Reshaping a nanobody against an actinomycete cupin domain

The starting design is a nanobody that sets all three CDR loops against the C-terminal cupin domain of an actinomycete quercetin 2,3-dioxygenase. Every structure and binding change here is computed by a model, and none is measured.

Target sequence: MPDEAGITPGYEQLEIDHELLAGGLVPVASGMPDYADHSAIRIKNKYAAMHVARLQPGQAPITLPDAPFLHVFVARGEASMEGVGILAEGDAVRLSGGGGQQMTTGAGAEIIVWEMHATIAG

Starting nanobody: EVQLVESGGGLVQPGGSLRLSCAASDYTFINLITGWYRQAPGKGREFVAAIVHFDETDYADSVKGRFTISRDNSKNTVYLQMNSLRAEDTAVYYCAALILSGGVREYWGQGTQVTVSS

Backbone model:
Amino acid sequence: MPDEAGITPGYEQLEIDHELLAGGLVPVASGMPDYADHSAIRIKNKYAAMHVARLQPGQAPITLPDAPFLHVFVARGEASMEGVGILAEGDAVRLSGGGGQQMTTGAGAEIIVWEMHATIAG
Amino acid sequence: EVQLVESGGGLVQPGGSLRLSCAASDYTFINLITGWYRQAPGKGREFVAAIVHFDETDYADSVKGRFTISRDNSKNTVYLQMNSLRAEDTAVYYCAALILSGGVREYWGQGTQVTVSS
Repeated sequence: MPDEAGITPGYEQLEIDHELLAGGLVPVASGMPDYADHSAIRIKNKYAAMHVARLQPGQAPITLPDAPFLHVFVARGEASMEGVGILAEGDAVRLSGGGGQQMTTGAGAEIIVWEMHATIAG
Repeated sequence: EVQLVESGGGLVQPGGSLRLSCAASDYTFINLITGWYRQAPGKGREFVAAIVHFDETDYADSVKGRFTISRDNSKNTVYLQMNSLRAEDTAVYYCAALILSGGVREYWGQGTQVTVSS
């Protein structure tokens, strides 16, 4: 079902799936200007972005976004995070005070990263 | 495929309350974000509220303090509690979700009508 933005869901889904093959963080939802070209702008939060990465065995480490607050969840597989250690499937970490940590995987992982630049009262 | 079904709309007087529900048909996926959007006649669709996998929430300025989004994972359902309703809240409300299930996919419900009228 297209919305008034004119973006067909199939096109957007295909672009995200293609970018995931590269193994880096892919912004999938944000209101932040920095991610306007890469995300499905399904939310208006201008202080936050959701990323997904499909880490492949043997790939170079990825670097988490530089943000005062990060939430990281391992959706599949296993990953290692600089300064934290090994995160198994289903593990989550909340980071405050800056980003930039590297993550690696031995056998592959899918991770979700939520970055926030301000606390939003709900 | 995931199907989203909204419910809970209806006719209510100003100052009243409604609770909308968005139930997902498939429980084998990871819900990245679920949000509520609304469209009044002759206007574009606008963001209302969202809840992410980590239970962080976001709200449009026009609804802050009046609406609360929440999730019950045991029922695979996201709720929008709407209090202190105003005529300007009249719209069709849609839920939408961004789902991780081998790729990232966006799903929309069919919408539920909310009418705030004397």

Numbering runs sequentially along each chain, with no antibody scheme, and residues are the binder's unless marked as the target's. CDR1 and CDR2 cover a largely hydrophobic sheet, where F54 meets target H71, V72, F73, I112 and W114. CDR3 reaches target V28, R54 and the helix carrying Q13 and D17. Each mutant is built on, and compared with, the best design so far, the incumbent.

How does I30N rate as a change to binding? Very harmful, most likely. In CDR1, I30 only grazes target F73, A75 and I112, yet with asparagine the model cannot place the binder confidently. A polar amide may suit this greasy surface poorly, or isoleucine may support the loop's shape.

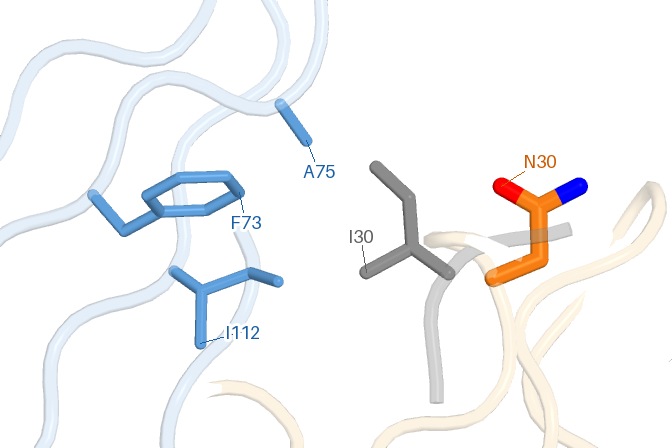
I30N beside target F73, A75 and I112, with the old side chain gray, the new one orange and the target blue. In every panel, a dashed line is a polar contact in that particular model; the text goes by what most predictions agree on, which may be fewer bonds.

Is predicted binding worse or better with L98R/R105E? Neither, really. In CDR3, R98 trades leucine's packing on target V28 for a salt bridge to target E12, backbone hydrogen bonds and contact with target I41. E105 gives up arginine's salt bridge to target D17. Gains and losses may cancel, and the starting design stays.

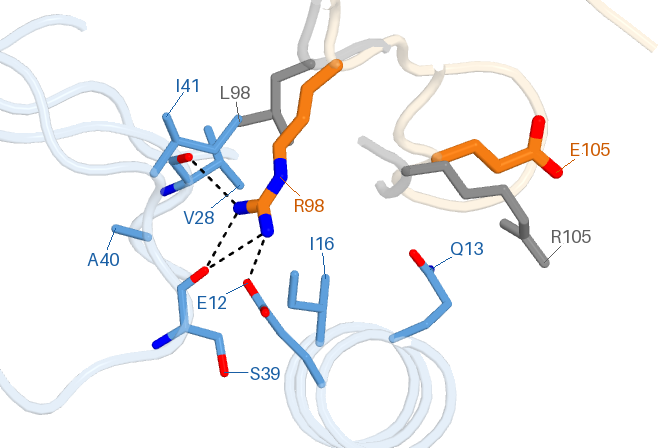
L98R/R105E with target E12, Q13, V28 and I41.

Gain, loss or no change from E56Y/G102S? A predicted gain, and a new incumbent. In CDR2, Y56 keeps glutamate's contacts with target W114 and M116 and adds target H71, plausibly because a ring suits those neighbors better than a charge. In CDR3, S102 retains glycine's backbone hydrogen bond to target R54, and S101 adds another. The credit cannot be split.

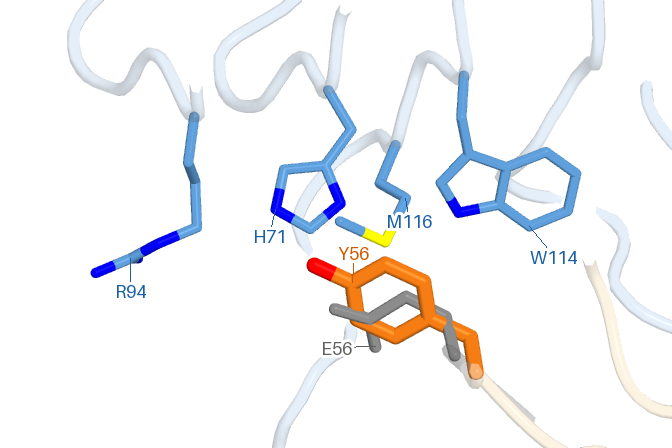
E56Y among target H71, R94, W114 and M116.

Would the binder do better or worse after I33Y/Y56L? Far worse, the model says. In CDR1, position 33 moves from target M50 to target I43, while L56 loses target H71 and W114 and merely brushes target M116 and I120. The binder shifts, taking F54 off target V72 and I112. Either swap could be responsible.

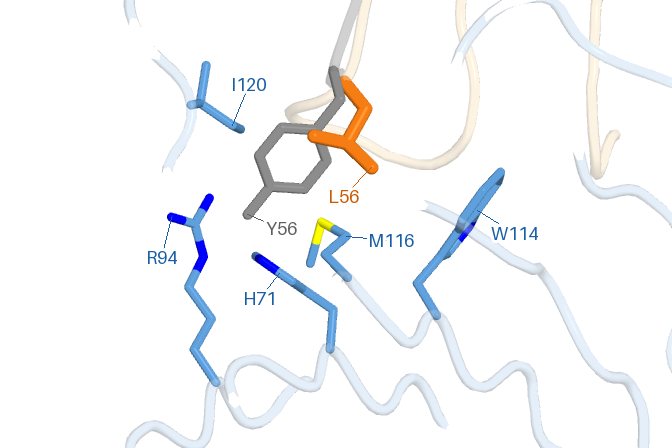
Y56L with target H71, W114, M116 and I120.

How should we rate G103L? Probably beneficial, and it joins the incumbent. Glycine and leucine alike make only glancing contact with target D17 and R54, and L32 and V104 each lose a contact, so the interface offers no clear explanation. Replacing a flexible glycine may steady CDR3.

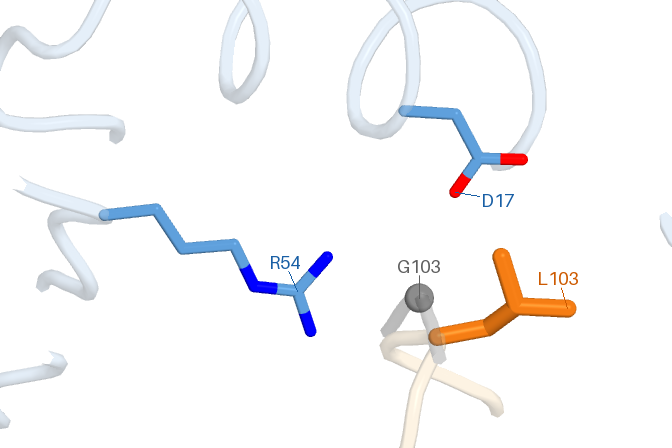
G103L near target D17 and R54.

Does Y107D make binding worse or better? Much worse, by prediction. Y107 in CDR3 hardly reaches target G6, and aspartate finds no lasting partner. Farther away, I30 leaves target I112 and F54 leaves target V72 and F73. The tyrosine may help by supporting the nanobody's own loop.

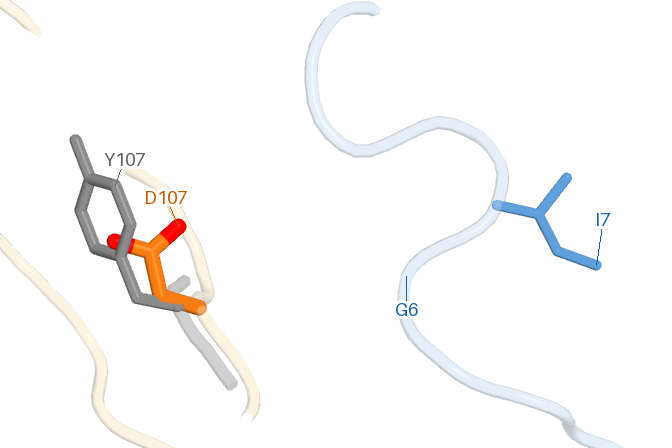
Y107D near target G6 and I7.

Is L32M/D58A a gain, a loss or no change? A large predicted loss, with no reliable placement of the binder. L32 in CDR1 had rested on target I112, and D58 in CDR2 against target K44. Methionine is more flexible than leucine, and alanine removes a charge beside a lysine, but their effects cannot be separated.

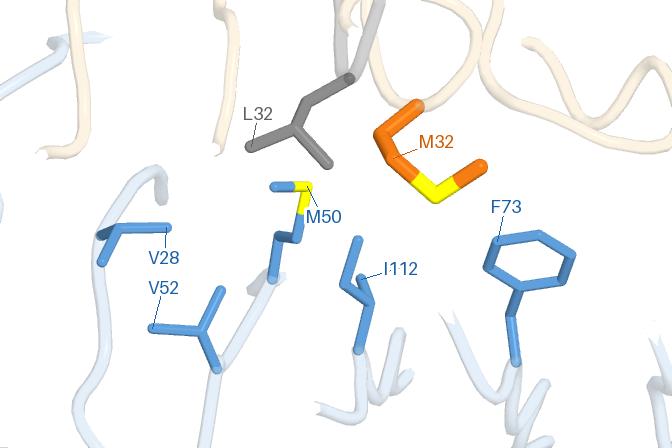
L32M with target M50, V52, F73 and I112.

Would binding be better or worse after L32W/S101R? Far worse, apparently, and again the model settles on no convincing complex. Tryptophan may be too bulky for leucine's spot on target I112. Arginine, meanwhile, puts a positive charge where the backbone of S101 bonded to the positive target R54.

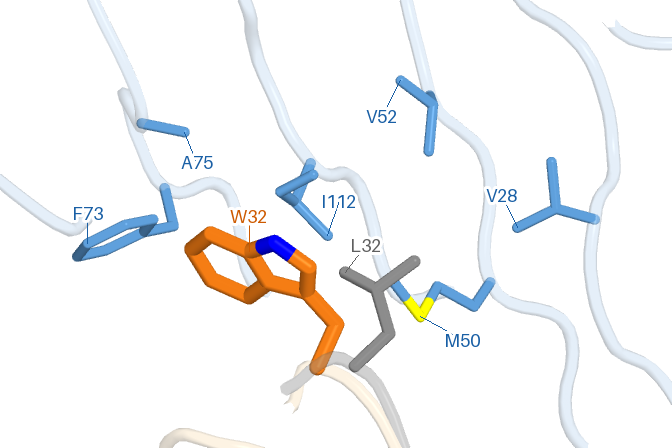
L32W with target V52, F73, A75 and I112.

What is the verdict on Y56W/S102G? Most likely very harmful. Y56 hydrogen-bonds to target H71 and lies against it, W114 and M116, whereas tryptophan keeps only target M116 as the binder shifts. G102 preserves the backbone bond to target R54. That casts suspicion on the larger ring, without proving it.

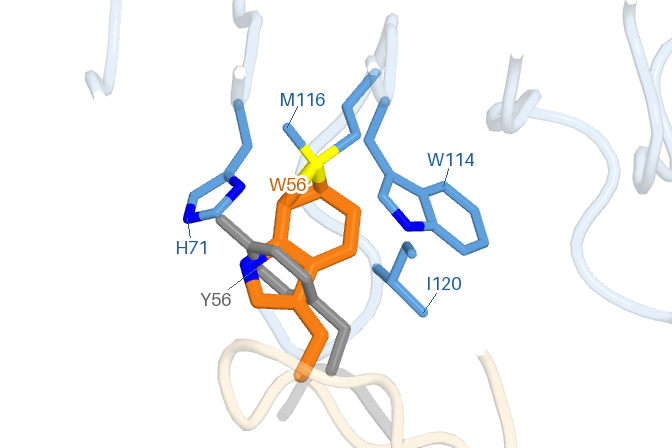
Y56W with target H71, W114 and M116.

Is binding worse or better with S102L? It is predicted to be about the same, so serine stays. The bond to target R54 survives, as suits one made by the backbone. The binder shifts and F54 loses target V72, F73 and I112, while L32, H53 and L103 gain contacts, perhaps in compensation.

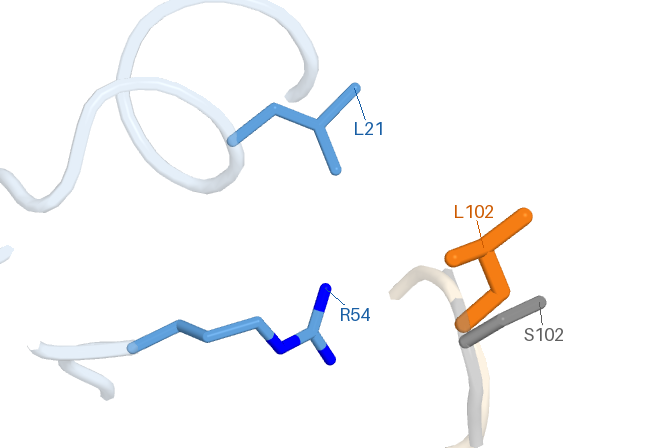
S102L near target L21 and R54.

Gain, loss or no change from Y56I? A computed loss. Isoleucine still touches target W114 and M116 but neither packs against target H71 nor hydrogen-bonds to it. This lone swap suggests that hydrophobicity is not enough here, and that tyrosine's reach and hydroxyl matter.

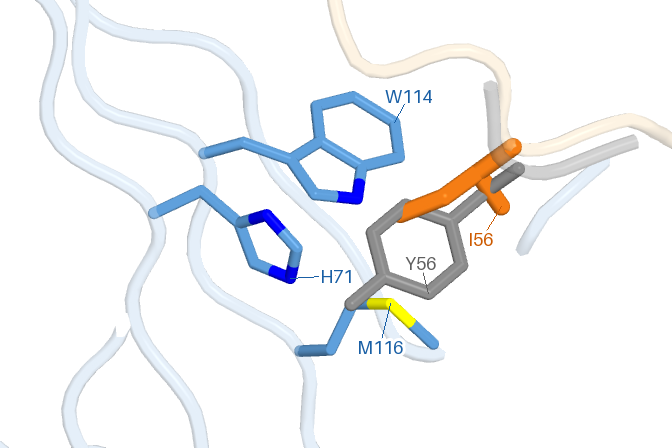
Y56I with target H71, W114 and M116.

Would the nanobody bind better or worse after L100E/V104S? Far worse, the model expects. In CDR3, L100 had covered target V52, E110 and I112. Glutamate gains a salt bridge to target R76 but sits near the like-charged target E110. S104 exchanges valine's packing on target V28 for hydrogen bonds to target Q13. The polar links apparently fail to repay the lost packing.

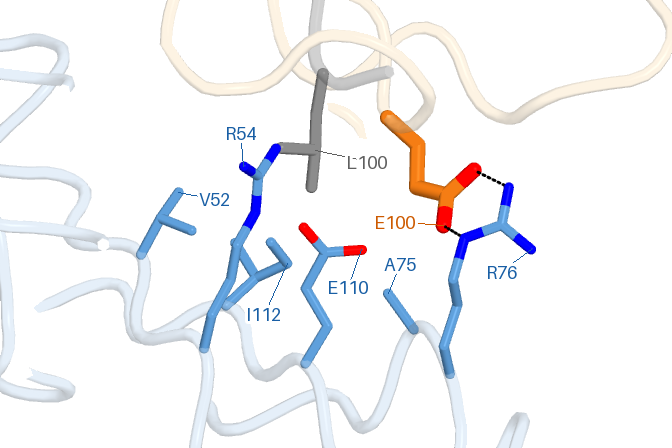
L100E with target V52, R76, E110 and I112.

How does L98V/Y107W rate? Harmful, most likely. The shorter V98 keeps target I41 but no longer reaches target V28, and W107 finds no stable contact in place of tyrosine's faint one with target G6. I30 and F54 also lose contacts on the sheet, so the cost may extend beyond CDR3.

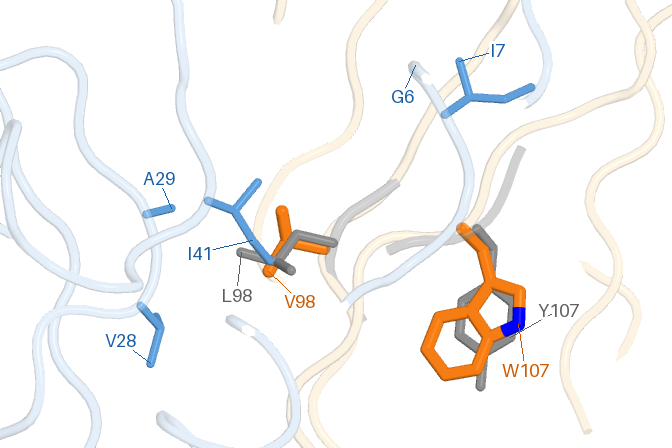
L98V/Y107W with target G6, V28 and I41.

Is binding worse or better with Y56Q? Worse, in the model. Glutamine hydrogen-bonds to target W114 and touches target M116, but loses target H71 and the packing on target W114. A hydrogen bond elsewhere seems a poor substitute for tyrosine's fit.

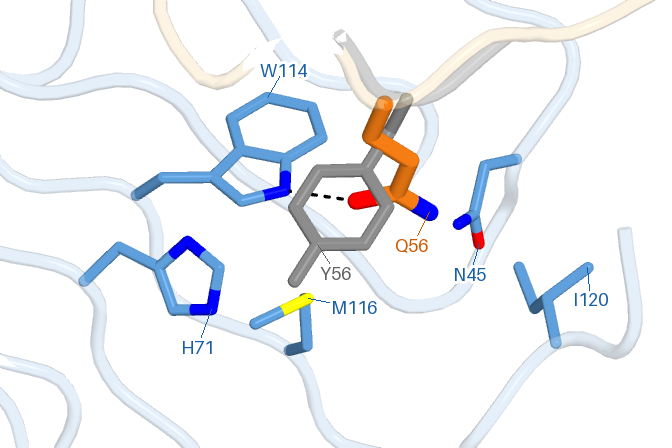
Y56Q with target H71, W114 and M116.

Does S102E/V104M bring a gain, a loss or no change? A large predicted loss. The binder shifts, positions 101 and 102 both lose their backbone bonds to target R54, and E102 only skims target Q13. M104 lies on target I16 instead of V28. CDR3 seems to have slipped its anchors, though either swap could be the cause.

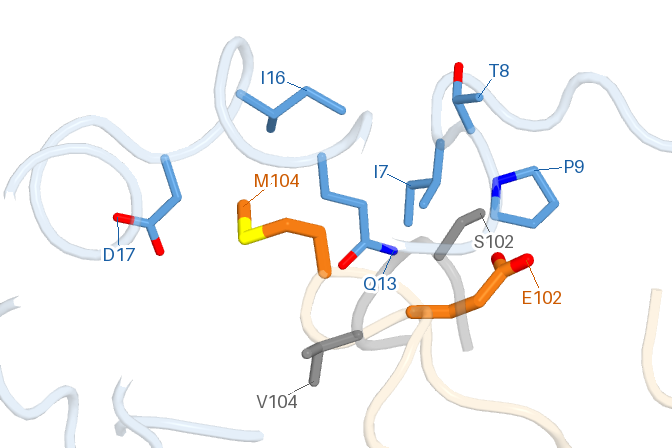
S102E/V104M near target Q13, I16 and D17, with the old binder laid onto the new pose.

Would the binder fare better or worse after I33Y/H53F? Better, by prediction, and both swaps enter the incumbent. Y33 keeps isoleucine's contact with target I43 and adds target I41. In CDR2, F53 keeps histidine's contact with target F73 and adds target I112, while binder V52 and F54 pick up target M50. The rings plausibly cover this nonpolar surface more fully. Y33 can evidently be accommodated, which points toward Y56L in the earlier pairing.

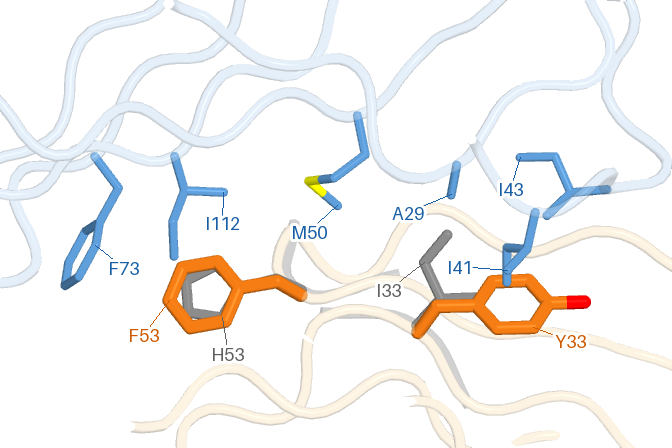
I33Y/H53F with target I41, I43, F73 and I112.

How would you rate R105Q? Neutral, most likely, so arginine stays. Glutamine drops the salt bridge to target D17 and only lightly touches target Q13, while D58 gains a salt bridge to target K44. Either that compensates, or the original charge pair contributes little.

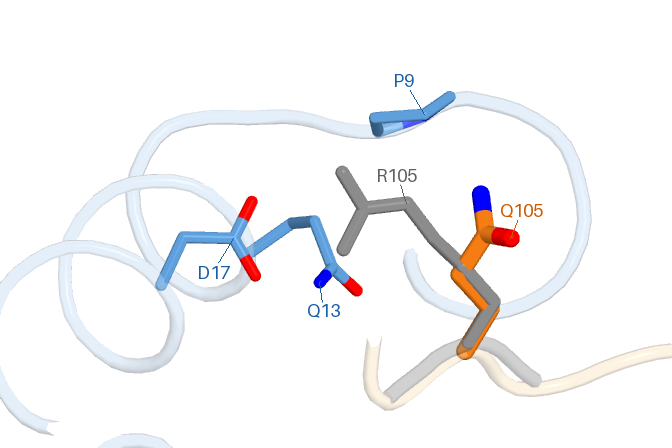
R105Q with target P9, Q13 and D17.

Is binding worse or better with V52F/D58E? Worse, the model predicts. In CDR2, F52 keeps target W114 but trades target M50 for A29 and I43. Where aspartate touched target N45, the longer E58 packs on target I43 and K44 and bonds to the backbone of target K44 and N45. The binder shifts and Y33 loses target I43, perhaps crowded out.

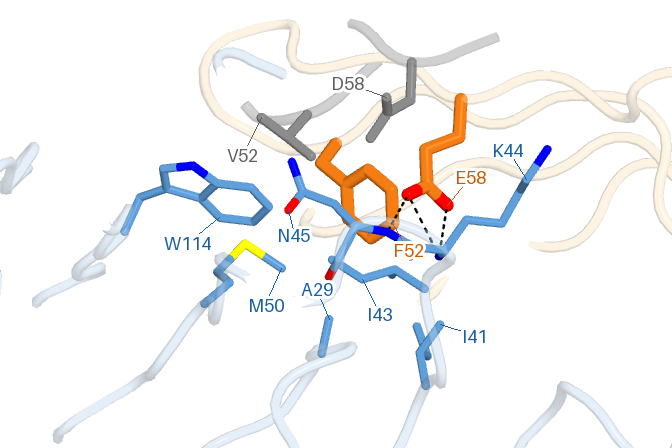
V52F/D58E with target A29, I43, K44, N45, M50 and W114.

Gain, loss or no change from D58E/S102R? A predicted loss. E58 makes the same new bonds, and R102 keeps the backbone bond to target R54, though it brings a like charge. As in the previous mutant, I30 leaves target I112 and framework F47 leaves target K44. That implicates the shared D58E, although it is never tested alone.

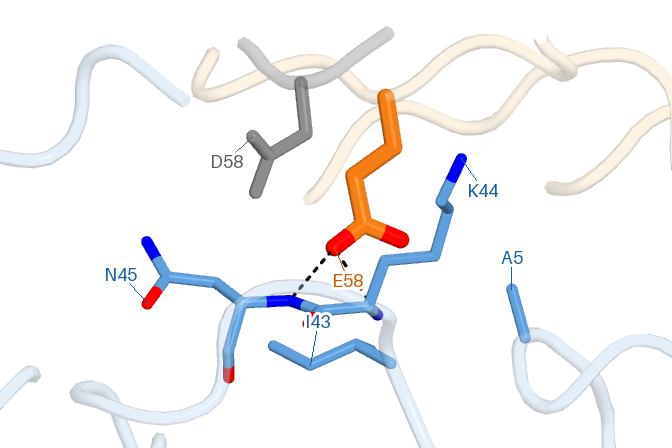
D58E with target I43, K44 and N45.

The best design overall carries I33Y/H53F/E56Y/G102S/G103L. It is predicted to bind far better than the start, with a confidently modelled interface.

Final nanobody: EVQLVESGGGLVQPGGSLRLSCAASDYTFINLYTGWYRQAPGKGREFVAAIVFFDYTDYADSVKGRFTISRDNSKNTVYLQMNSLRAEDTAVYYCAALILSSLVREYWGQGTQVTVSS

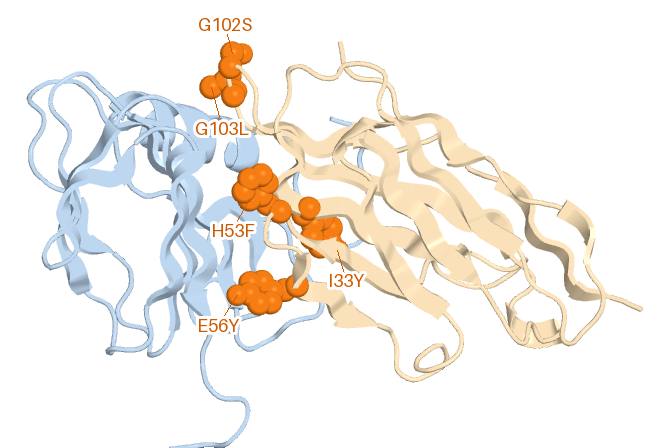
The final complex, with the target pale blue, the binder pale orange and the side chains changed from the start as orange spheres.

The predictions favor broad hydrophobic coverage of the target's sheet. That means aliphatic I30, L32 and L100 around target I112, aromatic F53 and F54 over target F73, a compact residue at binder position 52, and Y33 against target I41 and I43. Position 56 is particular: tyrosine, bonded to target H71 and resting on target W114 and M116, does better than isoleucine or glutamine. In CDR3, the model favors L98 and V104 on target V28, backbone bonds from positions 101 and 102 to target R54, and leucine over glycine at 103. Position 102 allows some variety, and the charge at 105 appears dispensable.

The predictions argue against putting polar groups in place of hydrophobic packing, even when new hydrogen bonds or salt bridges form. They also counsel keeping D58, and leaving I30 and Y107 alone however little of the target they seem to touch.